The target is a hemerythrin-like domain-containing protein from Bdellovibrionales.

Target sequence: MESIFQVLKKDHDLQREILNDLVDENLSAARRDELYERLRFEIKRHSKFEEKYFYRVLMKDERTRNHVRQCVSDHHVMTEILEDLDSLSRESNGWRMKVKTLRDIFSHHLDREEKSLFEKAKEVLDPAQMSQMANRFRFGSPNEIELFGLASFNIFGK

Starting minibinder: MKNMNIKEMKQESKEFIDYLKELIENVDELEVDMEDVENTGFYMKRLISEILKKFGKDKELREFIKEILKLFLKLKSIVESR

Computed backbone of the complex, before any changes:
Amino acid sequence: MESIFQVLKKDHDLQREILNDLVDENLSAARRDELYERLRFEIKRHSKFEEKYFYRVLMKDERTRNHVRQCVSDHHVMTEILEDLDSLSRESNGWRMKVKTLRDIFSHHLDREEKSLFEKAKEVLDPAQMSQMANRFRFGSPNEIELFGLASFNIFGK
Amino acid sequence: MKNMNIKEMKQESKEFIDYLKELIENVDELEVDMEDVENTGFYMKRLISEILKKFGKDKELREFIKEILKLFLKLKSIVESR
């Protein structure tokens, strides 16, 4: 059984991959739009889970409280950048530069979370809490592929 | 859950039942909304479909399906009434 930290890190690695592909200067417009929409979905899904279930528990403990505050601040910054991207022409240099900014900020956030918050959270959470959180993610936070990609075929007819 | 054997499917079903009970008991604290219900329903439909496809004659899994549907409808009703 995967721990909540393994489950979240797998999601982080997916997000890193999408962002790295998205900043590729040779990306076609069609592929760029696909990757951006997928990234928007995955960031919102992942952040919603962390704030509702993971951070909420960790905020109650002194050992993790300040790390959670920083991660919540990072989420706010990332949300603002995504809103800016939504208002810019995807053909513009301003959009491309803003995506690179998102990648840099997001990479720092993921590194901080994995190297600081997760390590402290292992001291705070017991095995039952870790299992419950992993299940909340698996059962209540389907990713874009599960909802729309390869899972788009009718499971009864395919 | 694609490659789950019957023992793994029973364990997954028990964990999903426990998850539904936890959401029902903590709707306010967890701020459960209709998006949460819809996402949970998506997983429920996949789980039930796999059970019926692969292990549809197993009595214990059929009982788990009944419990899952009961709990999901209860959760949905609670969230919709808010």

Every structure and binding effect described here is computed, not measured.

## Mutant 1

Q: What does E31K do in the loop after the binder's first helix?

A: It is predicted to be neutral. The salt bridge to target R56 goes, while the backbone hydrogen bond to target K52 survives, so the bridge seems dispensable. The starting design stays.

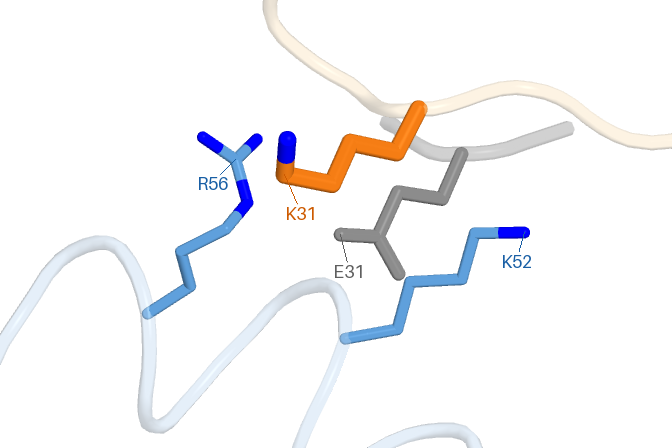
E31K near target K52 and R56, with the old side chain gray, the new one orange and target residues blue. The close-ups each come from a single predicted structure, whose polar contacts are dashed; the description keeps to bonds found in a majority of the models.

## Mutant 2

Q: How does E12Y + E35Q + N39L, spanning helices 1 and 2, fare?

A: It ranks far worse than the start and is dropped. Originally, binder E12 and E35 pair with target R138 and K48, and binder N39 rests against target G140 and P142. The mutant cannot be placed reliably, and no single change can be blamed.

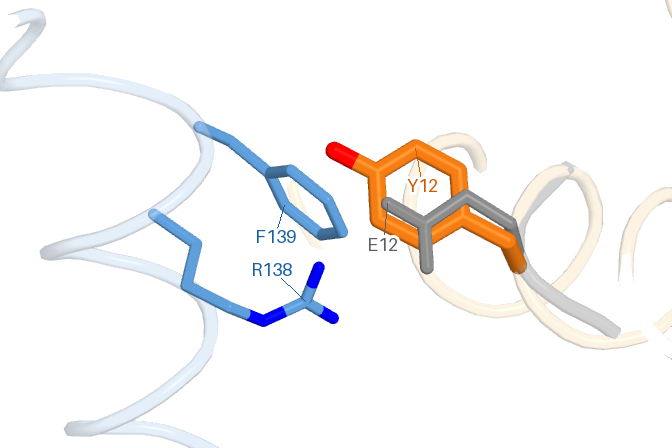
E12Y near target R138 and F139, with the mutant overlaid on the earlier design's pose.

## Mutant 3

Q: What about Y43K in helix 2?

A: It scores below the start and is set aside. The tyrosine lies against target F139. Lysine also touches F139 and adds contact with target P142, a hydrogen bond to R138's backbone and a salt bridge to E146. An aromatic ring here is apparently worth more than those additions.

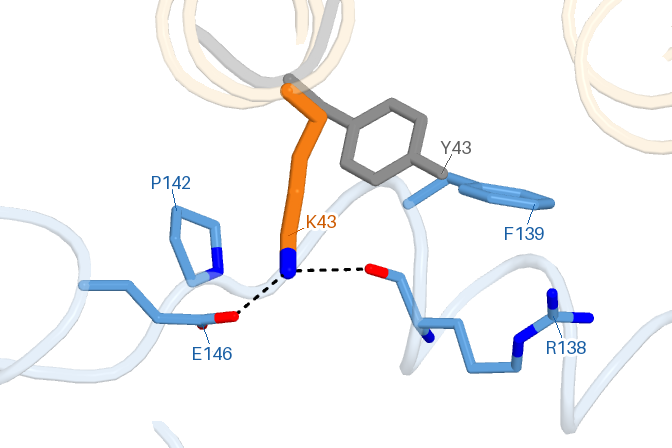
Y43K with target R138, F139, P142 and E146.

## Mutant 4

Q: Where does F16Y + Y19F + K45T rank?

A: About level with the start, which is retained. In helix 1, position 16 still meets target F139, and position 19 target R136 and F139, suggesting that the rings matter more than their hydroxyls. Position 45, in helix 2, has no lasting contact either way.

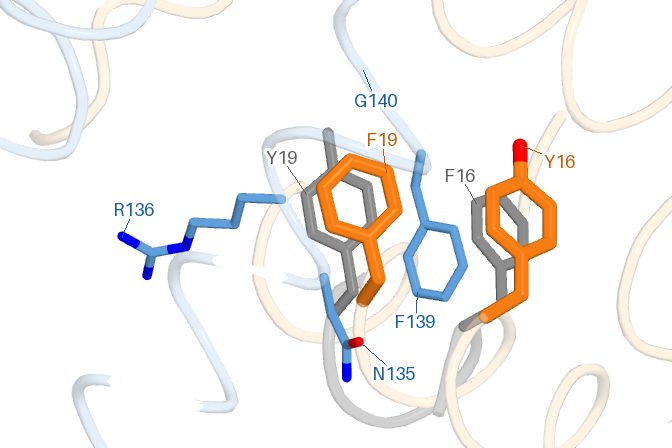
Y19F and F16Y with target N135, R136, F139 and G140.

## Mutant 5

Q: What follows from E15V in helix 1?

A: The ranking hardly moves, and the change is not kept. Valine gives up the salt bridge to target R138, stays against target F139 and reaches target M1, perhaps an even trade.

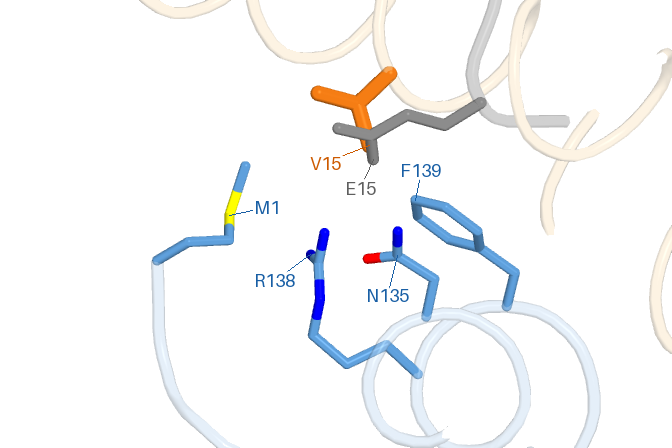
E15V with target M1, N135, R138 and F139.

## Mutant 6

Q: And K45W in helix 2?

A: The modelled interface improves, making this the best design so far. Neither lysine nor tryptophan touches the target consistently, so direct contacts do not explain the gain. Elsewhere, binder Y19 reaches target N135, and binder L30 meets target Q132 and forms a backbone hydrogen bond with R136. Binder E12 and E15 leave target F139, and binder E31 loses its hydrogen bond to target K52.

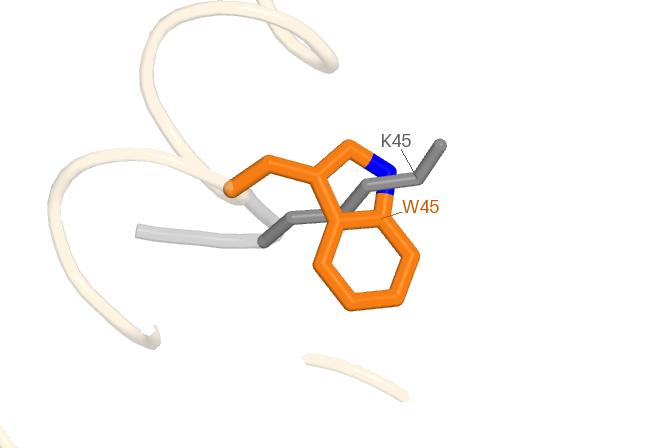
K45W, with no target residue near enough to draw.

## Mutant 7

Q: With W45 carried forward, what does R46M in helix 2 do?

A: It is predicted to be deleterious, so arginine stays. In the best design so far, R46 lies along target I145 and E146, whereas methionine reaches only E146. Losing I145 may be the cost.

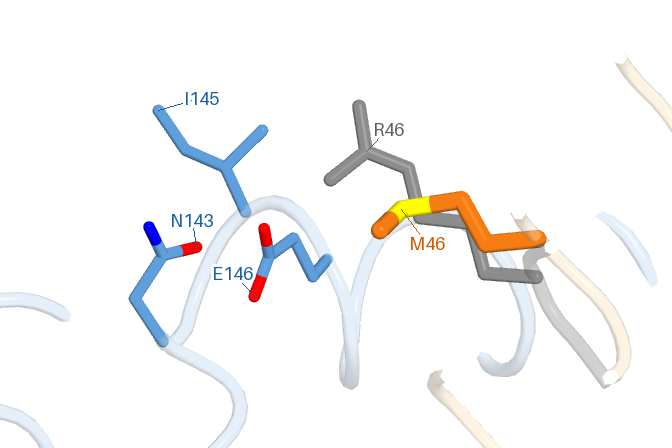
R46M with target N143, I145 and E146.

## Mutant 8

Q: How does D33Y, in the loop between helices 1 and 2, compare?

A: It ranks worse than the best design so far and is discarded. Aspartate forms a salt bridge with target K52, while tyrosine finds no stable partner. Binder D36 also loses its packing against target Y53. Negative charge probably suits this spot.

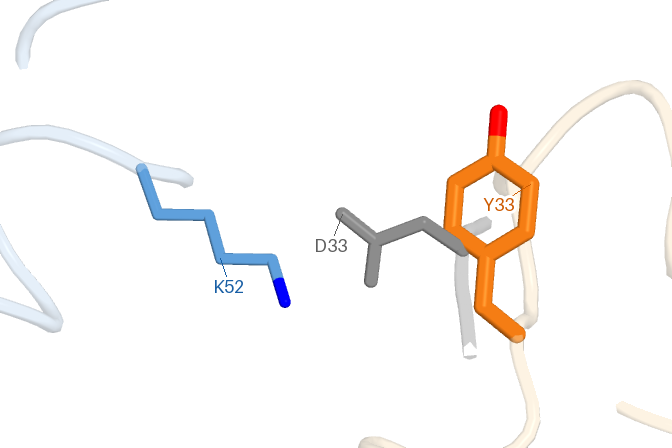
D33Y with target K52.

## Mutant 9

Q: What happens with E31N in the same loop?

A: It scores about the same as the best design so far, which stands. Asparagine loses the salt bridge to target R56 and puts nothing in its place, again suggesting that this pair contributes little.

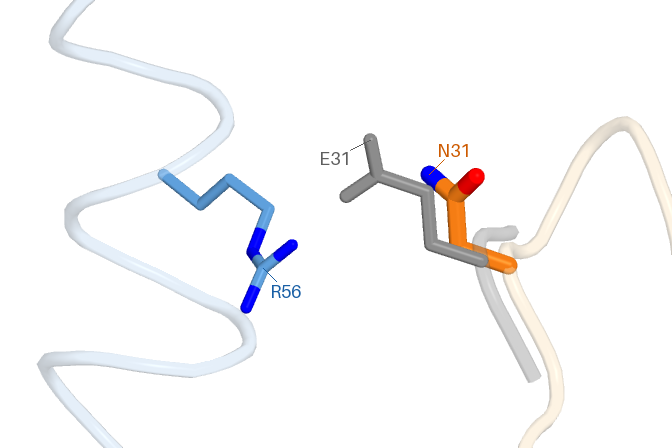
E31N with target R56.

## Mutant 10

Q: What comes of L30E in helix 1 with two changes in helix 2, giving L30E + E35M + N39Q?

A: The modelled interface deteriorates sharply, and none is kept. The binder shifts position. Its residue 30 trades contact with target Q132 and a backbone bond to R136 for hydrogen bonds to K52 and Y53 and a salt bridge to R136. Methionine 35 meets target K44 and R45, where glutamate paired with K48 and K52. Glutamine 39 merely grazes the region around target G140 and P142, where asparagine sat closely. The three effects cannot be separated.

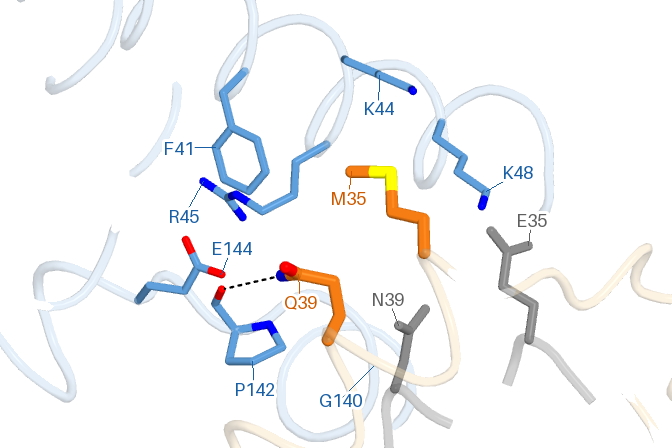
N39Q and E35M with target residues including K44, R45, K48, G140 and P142.

## Mutant 11

Q: Where does E12Q + E31Q + Y43A land?

A: It scores far below the best design so far and is dropped. Binder position 12 loses its salt bridge to target R138, and position 31 swaps its bridge to target R56 for a hydrogen bond. Alanine 43 still touches target F139 but no longer E146. Given Y43K, the missing ring is a plausible cause, though this mutant does not isolate it.

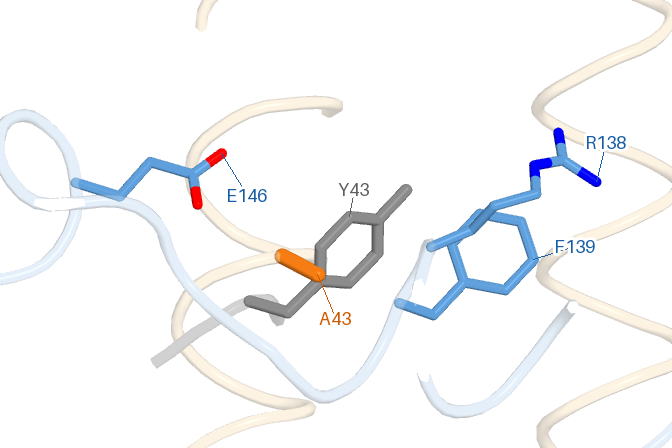
Y43A with target R138, F139 and E146.

## Mutant 12

Q: Back in the loop, what is the effect of D33Q?

A: The mutant ranks worse, so aspartate remains. Like tyrosine, glutamine forfeits the salt bridge to target K52. New contacts from binder E38 and W45 to target F156 and I155 do not make up the difference. Two uncharged replacements now point to the charge as important.

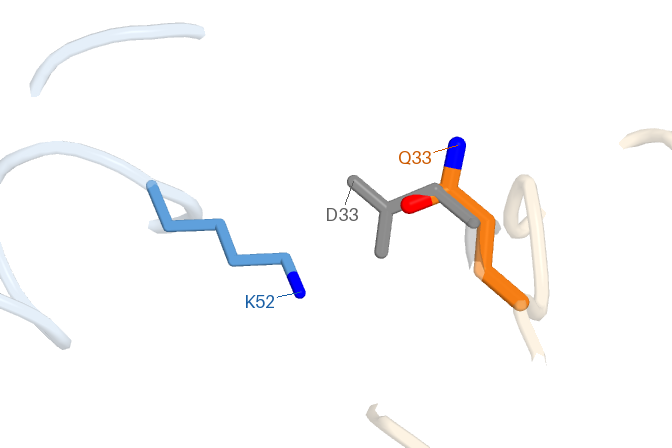
D33Q with target K52.

## Mutant 13

Q: How about D18N + L23Q + L69F, in helices 1 and 3?

A: The set is predicted to be neutral and is not adopted. Positions 18 and 69 hold no persistent contact before or after. Leucine 23 brushes target Q132 and R136, and glutamine only R136, so little seems to be at stake.

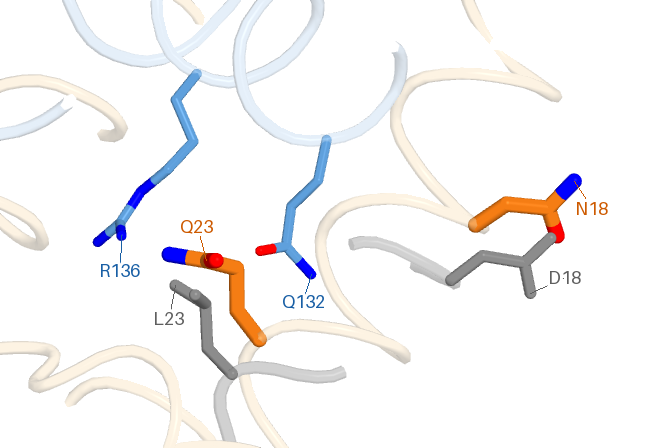
L23Q and D18N with target Q132 and R136.

## Mutant 14

Q: What does N39Q do on its own?

A: It scores below the best design so far and is left behind. Both amides sit against target G140 and P142, but binder R46 now loses target I145. The extra methylene may fit poorly so near the target's backbone and nudge helix 2.

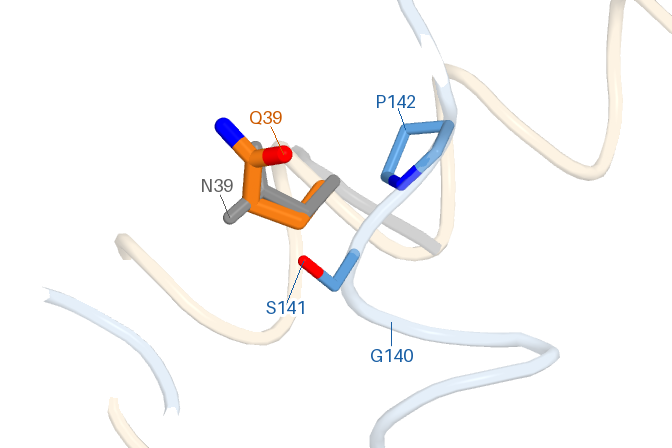
N39Q with target G140, S141 and P142.

## Mutant 15

Q: How does M1L + F42I + R46F, at the binder's N terminus and in helix 2, fare?

A: It is predicted to be beneficial and becomes the best design so far. Isoleucine 42 keeps phenylalanine's contacts with target P142 and L147 and adds L150, which binder W45 now reaches too. Phenylalanine 46 covers target I145 and E146, as arginine did. Position 1 only skims target E146 in both designs. A closer fit to this largely hydrophobic patch is the likely reason, but credit belongs to the set.

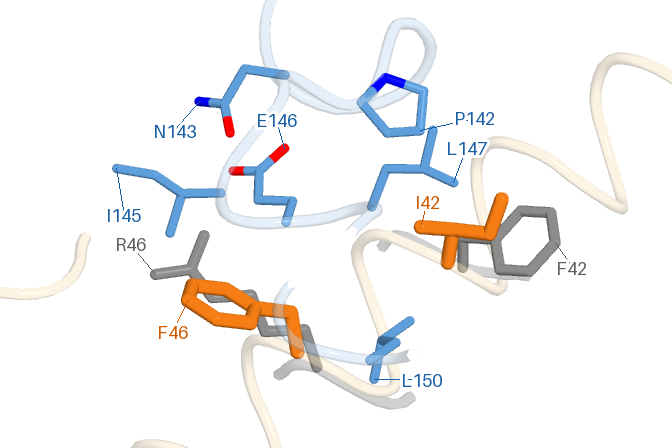
F42I and R46F with target P142, N143, I145, E146, L147 and L150.

## Mutant 16

Q: On that background, what does Y19W + R62Q + K66P do?

A: It ranks about level with the best design so far and is not kept. Tryptophan 19 retains tyrosine's contacts with target N135, R136 and F139 and adds Q132. Positions 62 and 66, in helix 3, make no sustained contact before or after. Proline often disrupts helices, yet no net penalty appears.

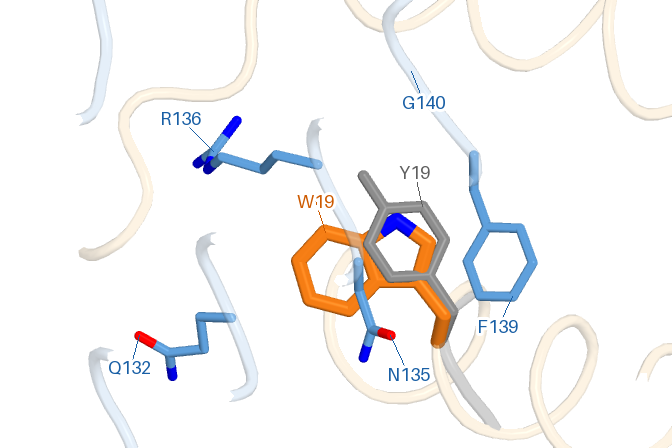
Y19W with target Q132, N135, R136, F139 and G140.

## What the predictions favor

The overall best design carries M1L + F42I + K45W + R46F. It ranks far better than the start, and its interface is predicted with confidence.

Final sequence: LKNMNIKEMKQESKEFIDYLKELIENVDELEVDMEDVENTGIYMWFLISEILKKFGKDKELREFIKEILKLFLKLKSIVESR

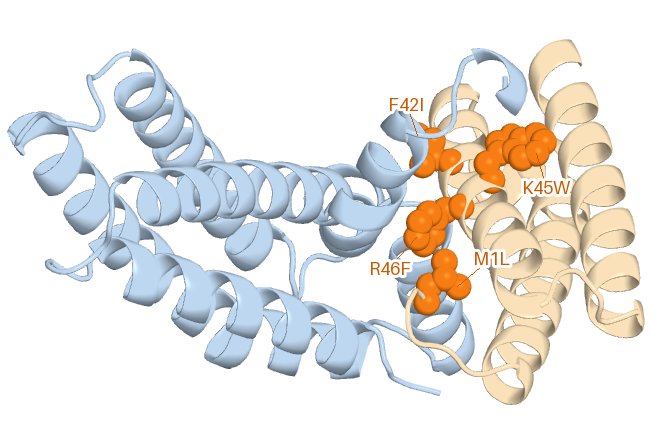
The final complex, with the target pale blue, the binder pale orange and side chains that differ from the start as orange spheres.

The predictions favor hydrophobic side chains at binder positions 42, 45 and 46, here isoleucine, tryptophan and phenylalanine, facing target P142, I145, L147 and L150. Around target F139 they favor keeping binder Y43, while positions 16 and 19 tolerate the other aromatic rings tried. Asparagine suits binder position 39, against target G140 and P142.

Target K48 and K52 are met by the binder's acidic D33, E35 and D36. The evidence is clearest for D33, since E35 changes only alongside other residues and D36 is untested. Binder positions 15 and 31 can give up their salt bridges at little predicted cost.

The changes to avoid are removing the charge at binder position 33, lengthening 39 to glutamine, taking the ring from 43 and placing methionine at 46.